The target is a DUF4326 domain-containing protein.

Target sequence: MCEVVNKKHEPYDVYIGRGSKWGNPFVIGRDGTREEVIAKYRVWLWQEIKAERITWHDLTSLEGKRLGCFCKPLPCHGDVIKSAMCWAFSL

Starting minibinder sequence: SIPERARKFVKKGKKFVKELPDGEKFSMLKFVAMVLIKEMPESGLSEEEKKEYRKKAVKASKEELIELLEKVAEKLSPEFREIVEEVIEEIKES

Computed backbone of the complex, before any changes:
């Protein structure tokens, strides 16, 4: 289990914002609504997993970590990362 | 147990697949199948056989993957067979 936190308000273990391997390449407004951008990120993350640019180990290593973003409590790409980690960690 | 973990892996994978565009569902289900082949007990397949099936799966069409998984399922324990058959059904519907 991991947790997505707003780094401005809470300590975090792993940065998931822009500049990191987890960063969302899509911009709200430019690339769609918040919901549309998150959906695009979901597809993008799957492509990174298929290409092994984000590995199984990368995902499972997030277990127990606080993932720092600027977005919470609003929905963000961190929610997609958490879902993928939970899936990878189930094995 | 390994069957229980594999069952959870498939269930969580199905949730992630449901949120993908239809054009990506098959590729993710193929990935799920390849992971299951890797993780299944040796009692059904040797490590060499697992490697051969995974190599074949990488380039398989939908129909080729279904046929391959049906052959794999016949060699598995009932618990693992059931799990692989669930993945086959998901692939048929993808």
């Amino acid at each position: 289990m991991c947790e997505v936190v707003n780094k401005k308000h809470e300590p975090y273990d792993v940065y998931i914002g822009r500049g990191s391997k987890w960063g969302n390449p899509f911009v709200i407004g430019r690339d769609g609504t918040r919901e549309e951008v998150i959906a695009k990120y979901r597809v993008w993350l799957w492509q990174e997993i298929k290409a092994e640019r984000i590995t199984w180990h990368d995902l499972t290593s997030l277990e127990g970590k606080r993932l720092g973003c600027f977005c919470k409590p609003l929905p963000c790409h961190g929610d997609v990362i958490k879902s993928a980690m939970c899936w990878a960690f189930s094995l | 147990s390994i069957p229980e973990r594999a069952r959870k892996f498939v269930k969580k994978g199905k949730k992630f697949v449901k949120e993908l565009p239809d054009g990506e569902k098959f590729s993710m289900l193929k990935f799920v199948a390849m992971v299951l082949i890797k993780e299944m007990p040796e009692s059904g397949l040797s490590e060499e056989e697992k490697k051969e099936y995974r190599k074949k799966a990488v380039k398989a069409s939908k129909e080729e993957l279904i046929e391959l998984l049906e052959k794999v399922a016949e060699k598995l324990s009932p618990e693992f067979r059931e799990i692989v058959e669930e993945v086959i059904e998901e692939i048929k519907e993808s």

Every structure and every change in binding described here is computed, and none has been confirmed by measurement.

The first round makes two mutations in the binder, I to L at position 2 and E to K at position 19, which together are predicted to render it stickier toward the target. Both lie in the first helix. I2 has no steady contact, and L2 only grazes the target's L91. E19 forms a salt bridge with the target's R42, whereas K19 rests against that arginine with a like charge, and the binder's F16 loses contact with the target's W87. These contacts do not explain the gain, and neither mutation can be credited alone. The variant becomes the parent sequence, the design on which further mutations are made and judged.

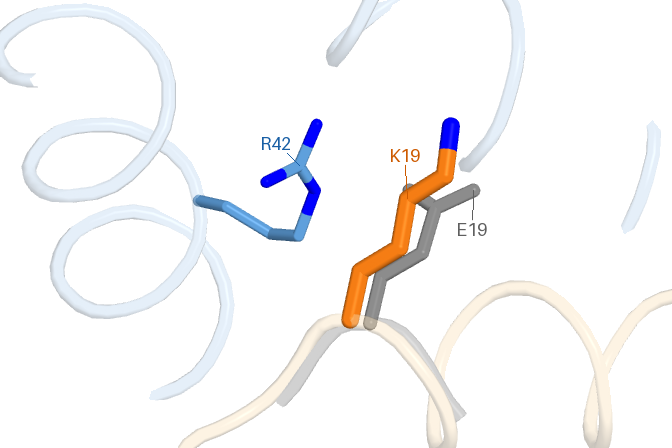
E to K at position 19 beside the target's R42, with the old side chain in gray, the new one in orange and the target in blue. In every panel, a dashed line is a polar contact in that particular model; a bond that most other predictions lack is treated as absent in the text.

Swap in E to K at position 39, and the binder is expected to bind more strongly than the parent sequence. This second-helix residue lies against the target's L91 before and after. No new salt bridge appears, so the benefit may come from longer-range electrostatics. K39 is carried forward.

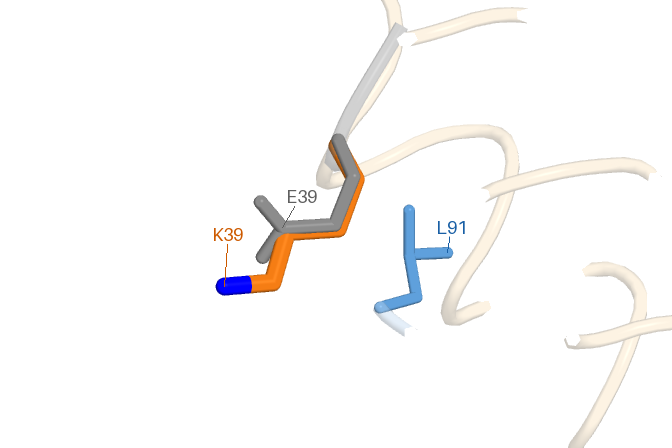
E to K at position 39, with the target's L91.

Carrying G to R at position 13 and K to L at position 39, the binder is predicted to be far weaker than the parent sequence. In the parent, G13 of the first helix just reaches the target's W87 and K39 meets its L91, but the variant cannot be placed reliably on the target. An arginine may not fit where glycine sits so near a tryptophan, although the loss of the lysine could also contribute. Neither mutation is kept.

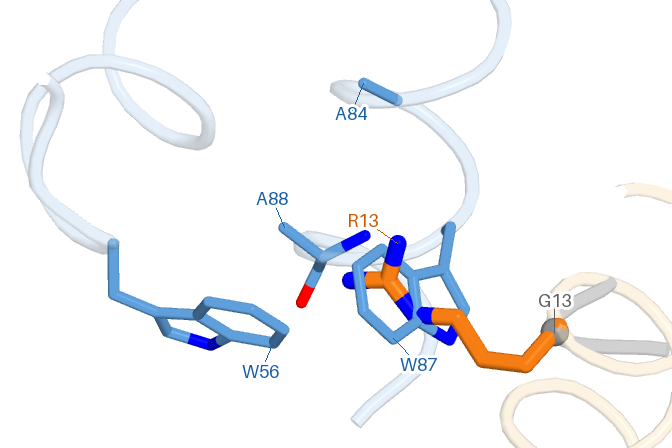
G to R at position 13, laid onto the parent's pose, with the target's W56, A84, W87 and A88.

Once F to D at position 16 is made, the modelled interaction is undermined. From the first helix, the phenyl ring covers the target's R42, V80 and A84, while aspartate only skims S83 and W87. The binder's K12 trades its contacts with the target's C86 and S90 for a hydrogen bond to S83, and the binder's L20 leaves R42. A short, charged side chain is probably poor cover for this largely nonpolar patch, even with an arginine nearby. F16 stays.

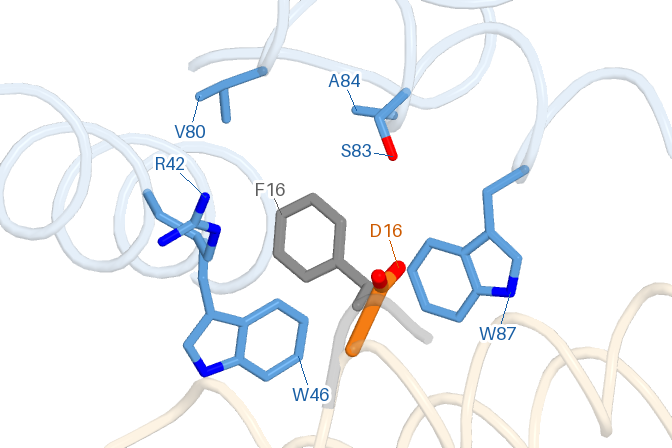
F to D at position 16, with the target's R42, W46, V80, S83, A84 and W87.

In the next round, M to I at position 28 renders the binder less sticky in the prediction. Either side chain reaches from the second helix to the target's W46 and W87, while the binder's F16 shifts from the target's V80 toward W87. Isoleucine may fit the two indole rings less comfortably, though its partners are the same as methionine's. The parent sequence is retained.

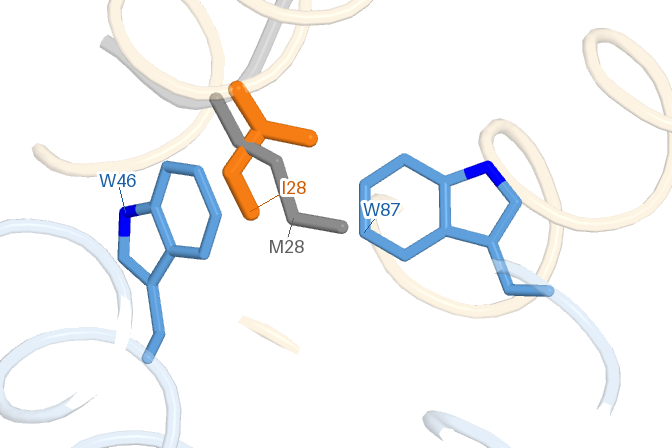
M to I at position 28, with the target's W46 and W87.

Swap in M to V at position 28, and the binder is computed to bind much like the parent sequence. Valine also meets the target's W46 and W87, and the binder's F16 moves onto both tryptophans, away from V80 and A84. Valine branches near the backbone just as isoleucine does, so branching alone cannot explain the previous result. The mutation is not adopted.

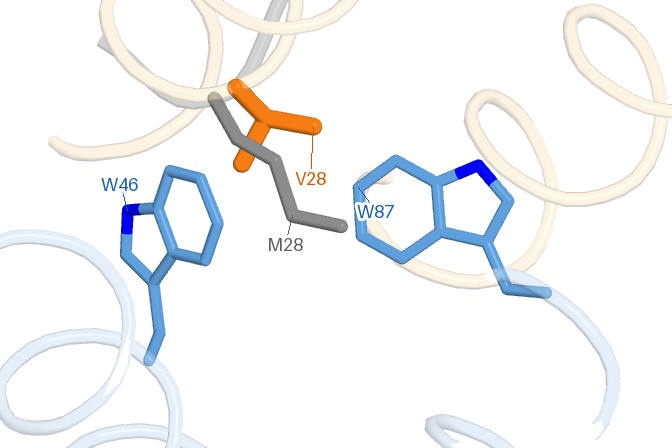
M to V at position 28, with the target's W46 and W87.

Carrying F to Q at position 9, the binder is expected to be much weaker than the parent sequence. F9, in the first helix, nestles against the target's W56, W87 and L91 and has a backbone hydrogen bond with W87. With glutamine, no dependable bound arrangement emerges. A polar amide is costly to bury and presumably cannot replace a ring among these hydrophobic neighbours. F9 stays.

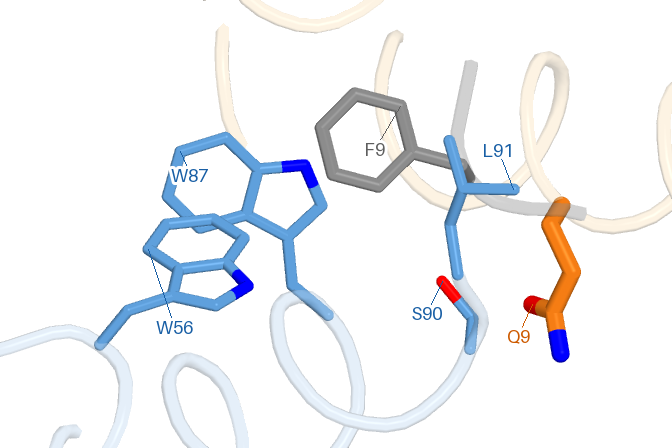
F to Q at position 9, laid onto the parent's pose, with the target's W56, W87, S90 and L91.

Once R to L at position 5 is made, the predicted interaction weakens. Arginine and leucine alike only brush the target's S90 and L91 from the first helix, so the contacts offer no explanation. The mutation is set aside.

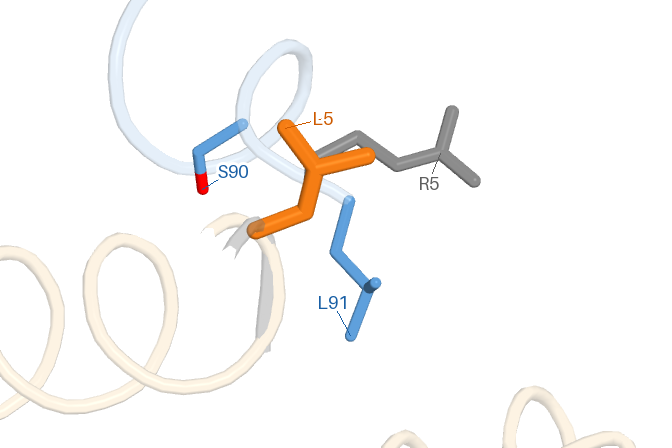
R to L at position 5, with the target's S90 and L91.

The mutation K to H at position 12 is predicted to make the binder stickier. In this first-helix site, lysine lies along the target's C86, W87 and S90, and histidine keeps C86 and W87. The backbone hydrogen bond of the binder's F9 moves from W87 to S90. A compact imidazole ring may suit the tryptophan's surface better than a long, flexible chain. H12 joins the parent sequence.

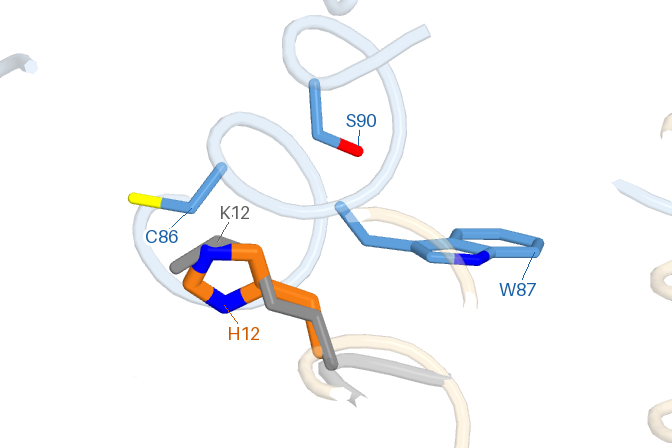
K to H at position 12, with the target's C86, W87 and S90.

Swap in F to G at position 9, and computed binding ends up far weaker. The ring's close fit with the target's W56, W87 and L91 gives way to glancing contact with W87, S90 and L91. The binder's V35 now reaches W56 and L91, and its R5 hydrogen-bonds to the backbone of the target's F89, but these apparently cannot make up for the missing ring. Glycine may also loosen the helix. The parent sequence stands.

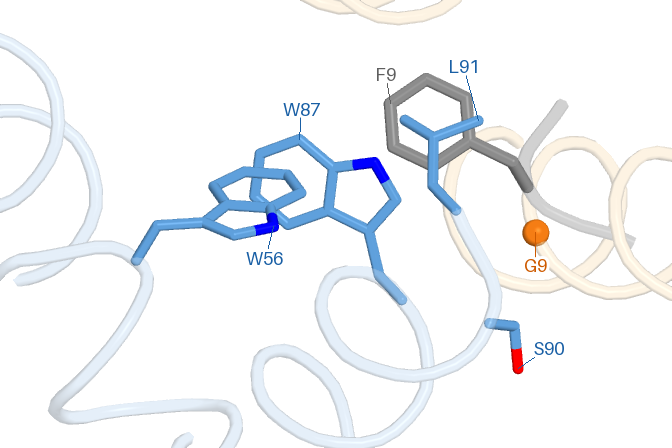
F to G at position 9, with the target's W56, W87, S90 and L91.

Carrying M to F at position 28, the binder is predicted to hold the target more tightly than the parent sequence does. Its partners remain the target's W46 and W87. A phenyl ring probably offers the two indoles a broader, more rigid surface than methionine, isoleucine or valine can. F28 is carried forward.

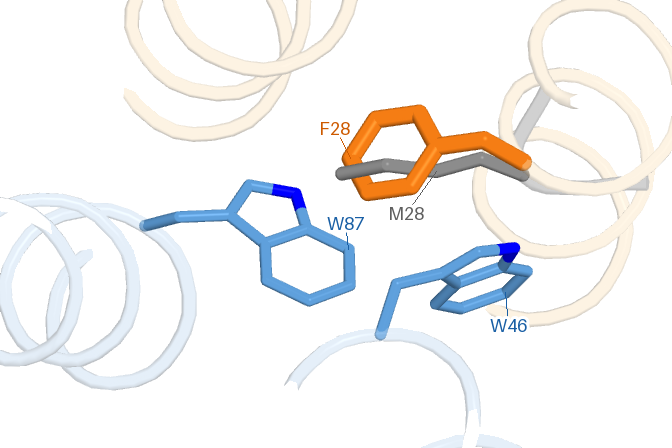
M to F at position 28, with the target's W46 and W87.

Once F to I at position 9 is made, the modelled interaction is severely undermined. Where phenylalanine sits against the target's W56, W87 and L91, the isoleucine variant finds no convincing placement. Hydrophobicity alone thus seems insufficient, and the ring's reach and flatness probably matter. F9 is retained.

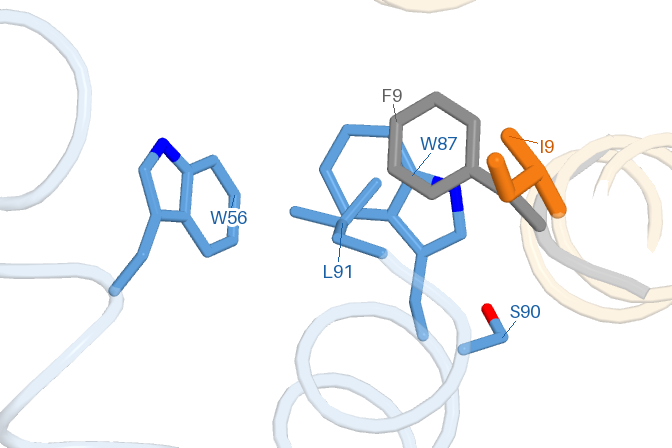
F to I at position 9, with the target's W56, W87, S90 and L91.

The mutation F to W at position 31 is computed to leave the binder far less sticky. F31, in the second helix, touches the target's W46, W56 and W87. Tryptophan keeps these and adds I49, but the binder's F16 loses the target's V80 and S83, and the binder's L20 loses W46. The larger ring may wedge neighbouring parts of the interface apart. It is not kept.

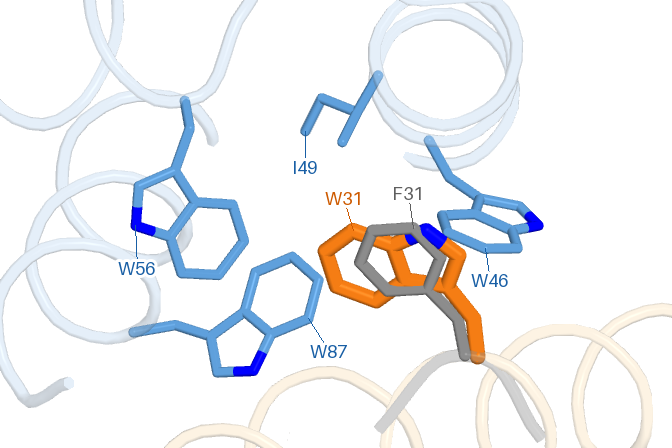
F to W at position 31, with the target's W46, I49, W56 and W87.

Swap in F to M at position 9 with F to W at position 16, and the binder is expected to bind much more weakly. M9 still meets the target's W87 and L91 but loses W56 and the hydrogen bond to S90. W16 keeps the target's R42, V80, S83 and A84 and adds W87. The second helix adjusts too: among other shifts, its E24 gains a salt bridge to the target's K50, while its S27 and V32 let go of W46 and W87, respectively. The other variants at position 9 make methionine a plausible cause, but the effect of W16 cannot be separated. Both mutations are dropped.

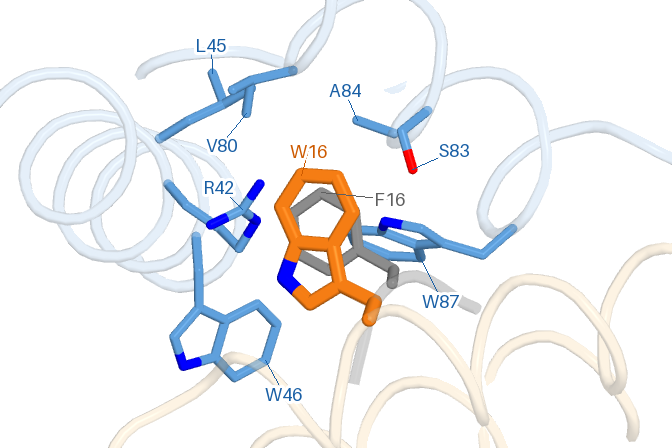
F to W at position 16, with the target's R42, L45, W46, V80, S83, A84 and W87.

Carrying L to I at position 36, the binder is predicted to be about as strong as the parent sequence. Either isomer makes only faint contact with the target's L91 from the second helix, which suggests a peripheral site tolerant of so small a change. L36 remains.

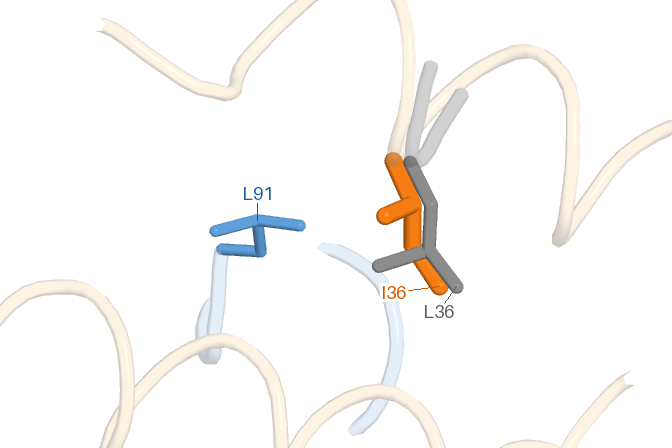
L to I at position 36, with the target's L91.

Once F to W at position 9 and F to V at position 16 are made, the predicted interaction is greatly weakened. In the parent, F9 engages the target's W56, W87 and L91, and F16 its R42, V80, S83 and A84. The variant yields no trustworthy complex to compare. Crowding at position 9, lost surface at position 16 or both could be responsible, and the parent sequence is unchanged.

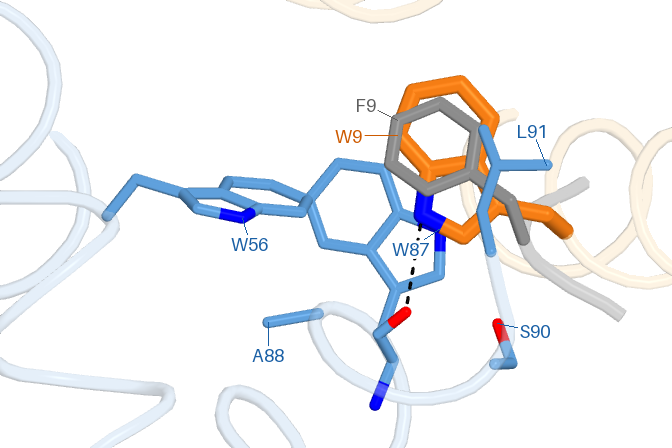
F to W at position 9, with the target's W56, W87, A88, S90 and L91.

The best design of the series carries L2, H12, K19, F28 and K39. It is predicted to bind far better than the starting design, and its interface is modelled with confidence.

Final sequence: SLPERARKFVKHGKKFVKKLPDGEKFSFLKFVAMVLIKKMPESGLSEEEKKEYRKKAVKASKEELIELLEKVAEKLSPEFREIVEEVIEEIKES

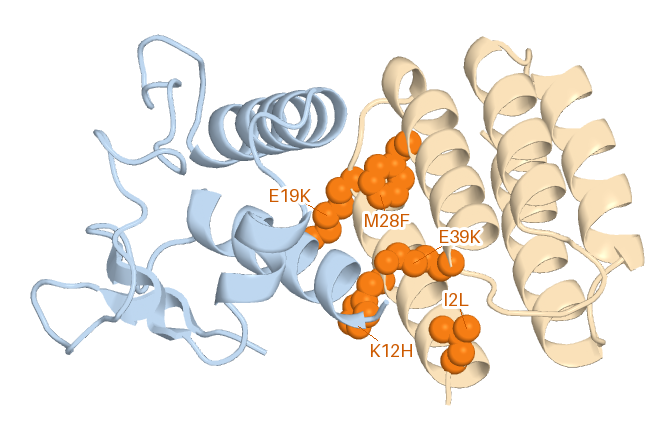
The whole final complex, with the target in pale blue, the binder in pale orange and the side chains that differ from the start as orange spheres.

The predictions favor a binder that meets the target's W46, W56 and W87 with aromatic rings of well-matched size, namely phenylalanine at positions 9, 28 and 31. Beside this core, they favor phenylalanine at position 16, over the target's V80 and A84, and histidine at position 12, against C86 and W87. The binder's L20, P21 and V32 extend the nonpolar contact, and its E24 and S27 hydrogen-bond to the target's W46, though none of these is varied. At the edge, lysine is preferred to glutamate at position 39 and arginine to leucine at position 5, while L2 and K19 are supported only as a pair. The changes to avoid, by these predictions, are removing the phenyl ring at position 9, enlarging it at position 31, placing aspartate at position 16 or isoleucine at position 28 and, less certainly, adding bulk at G13.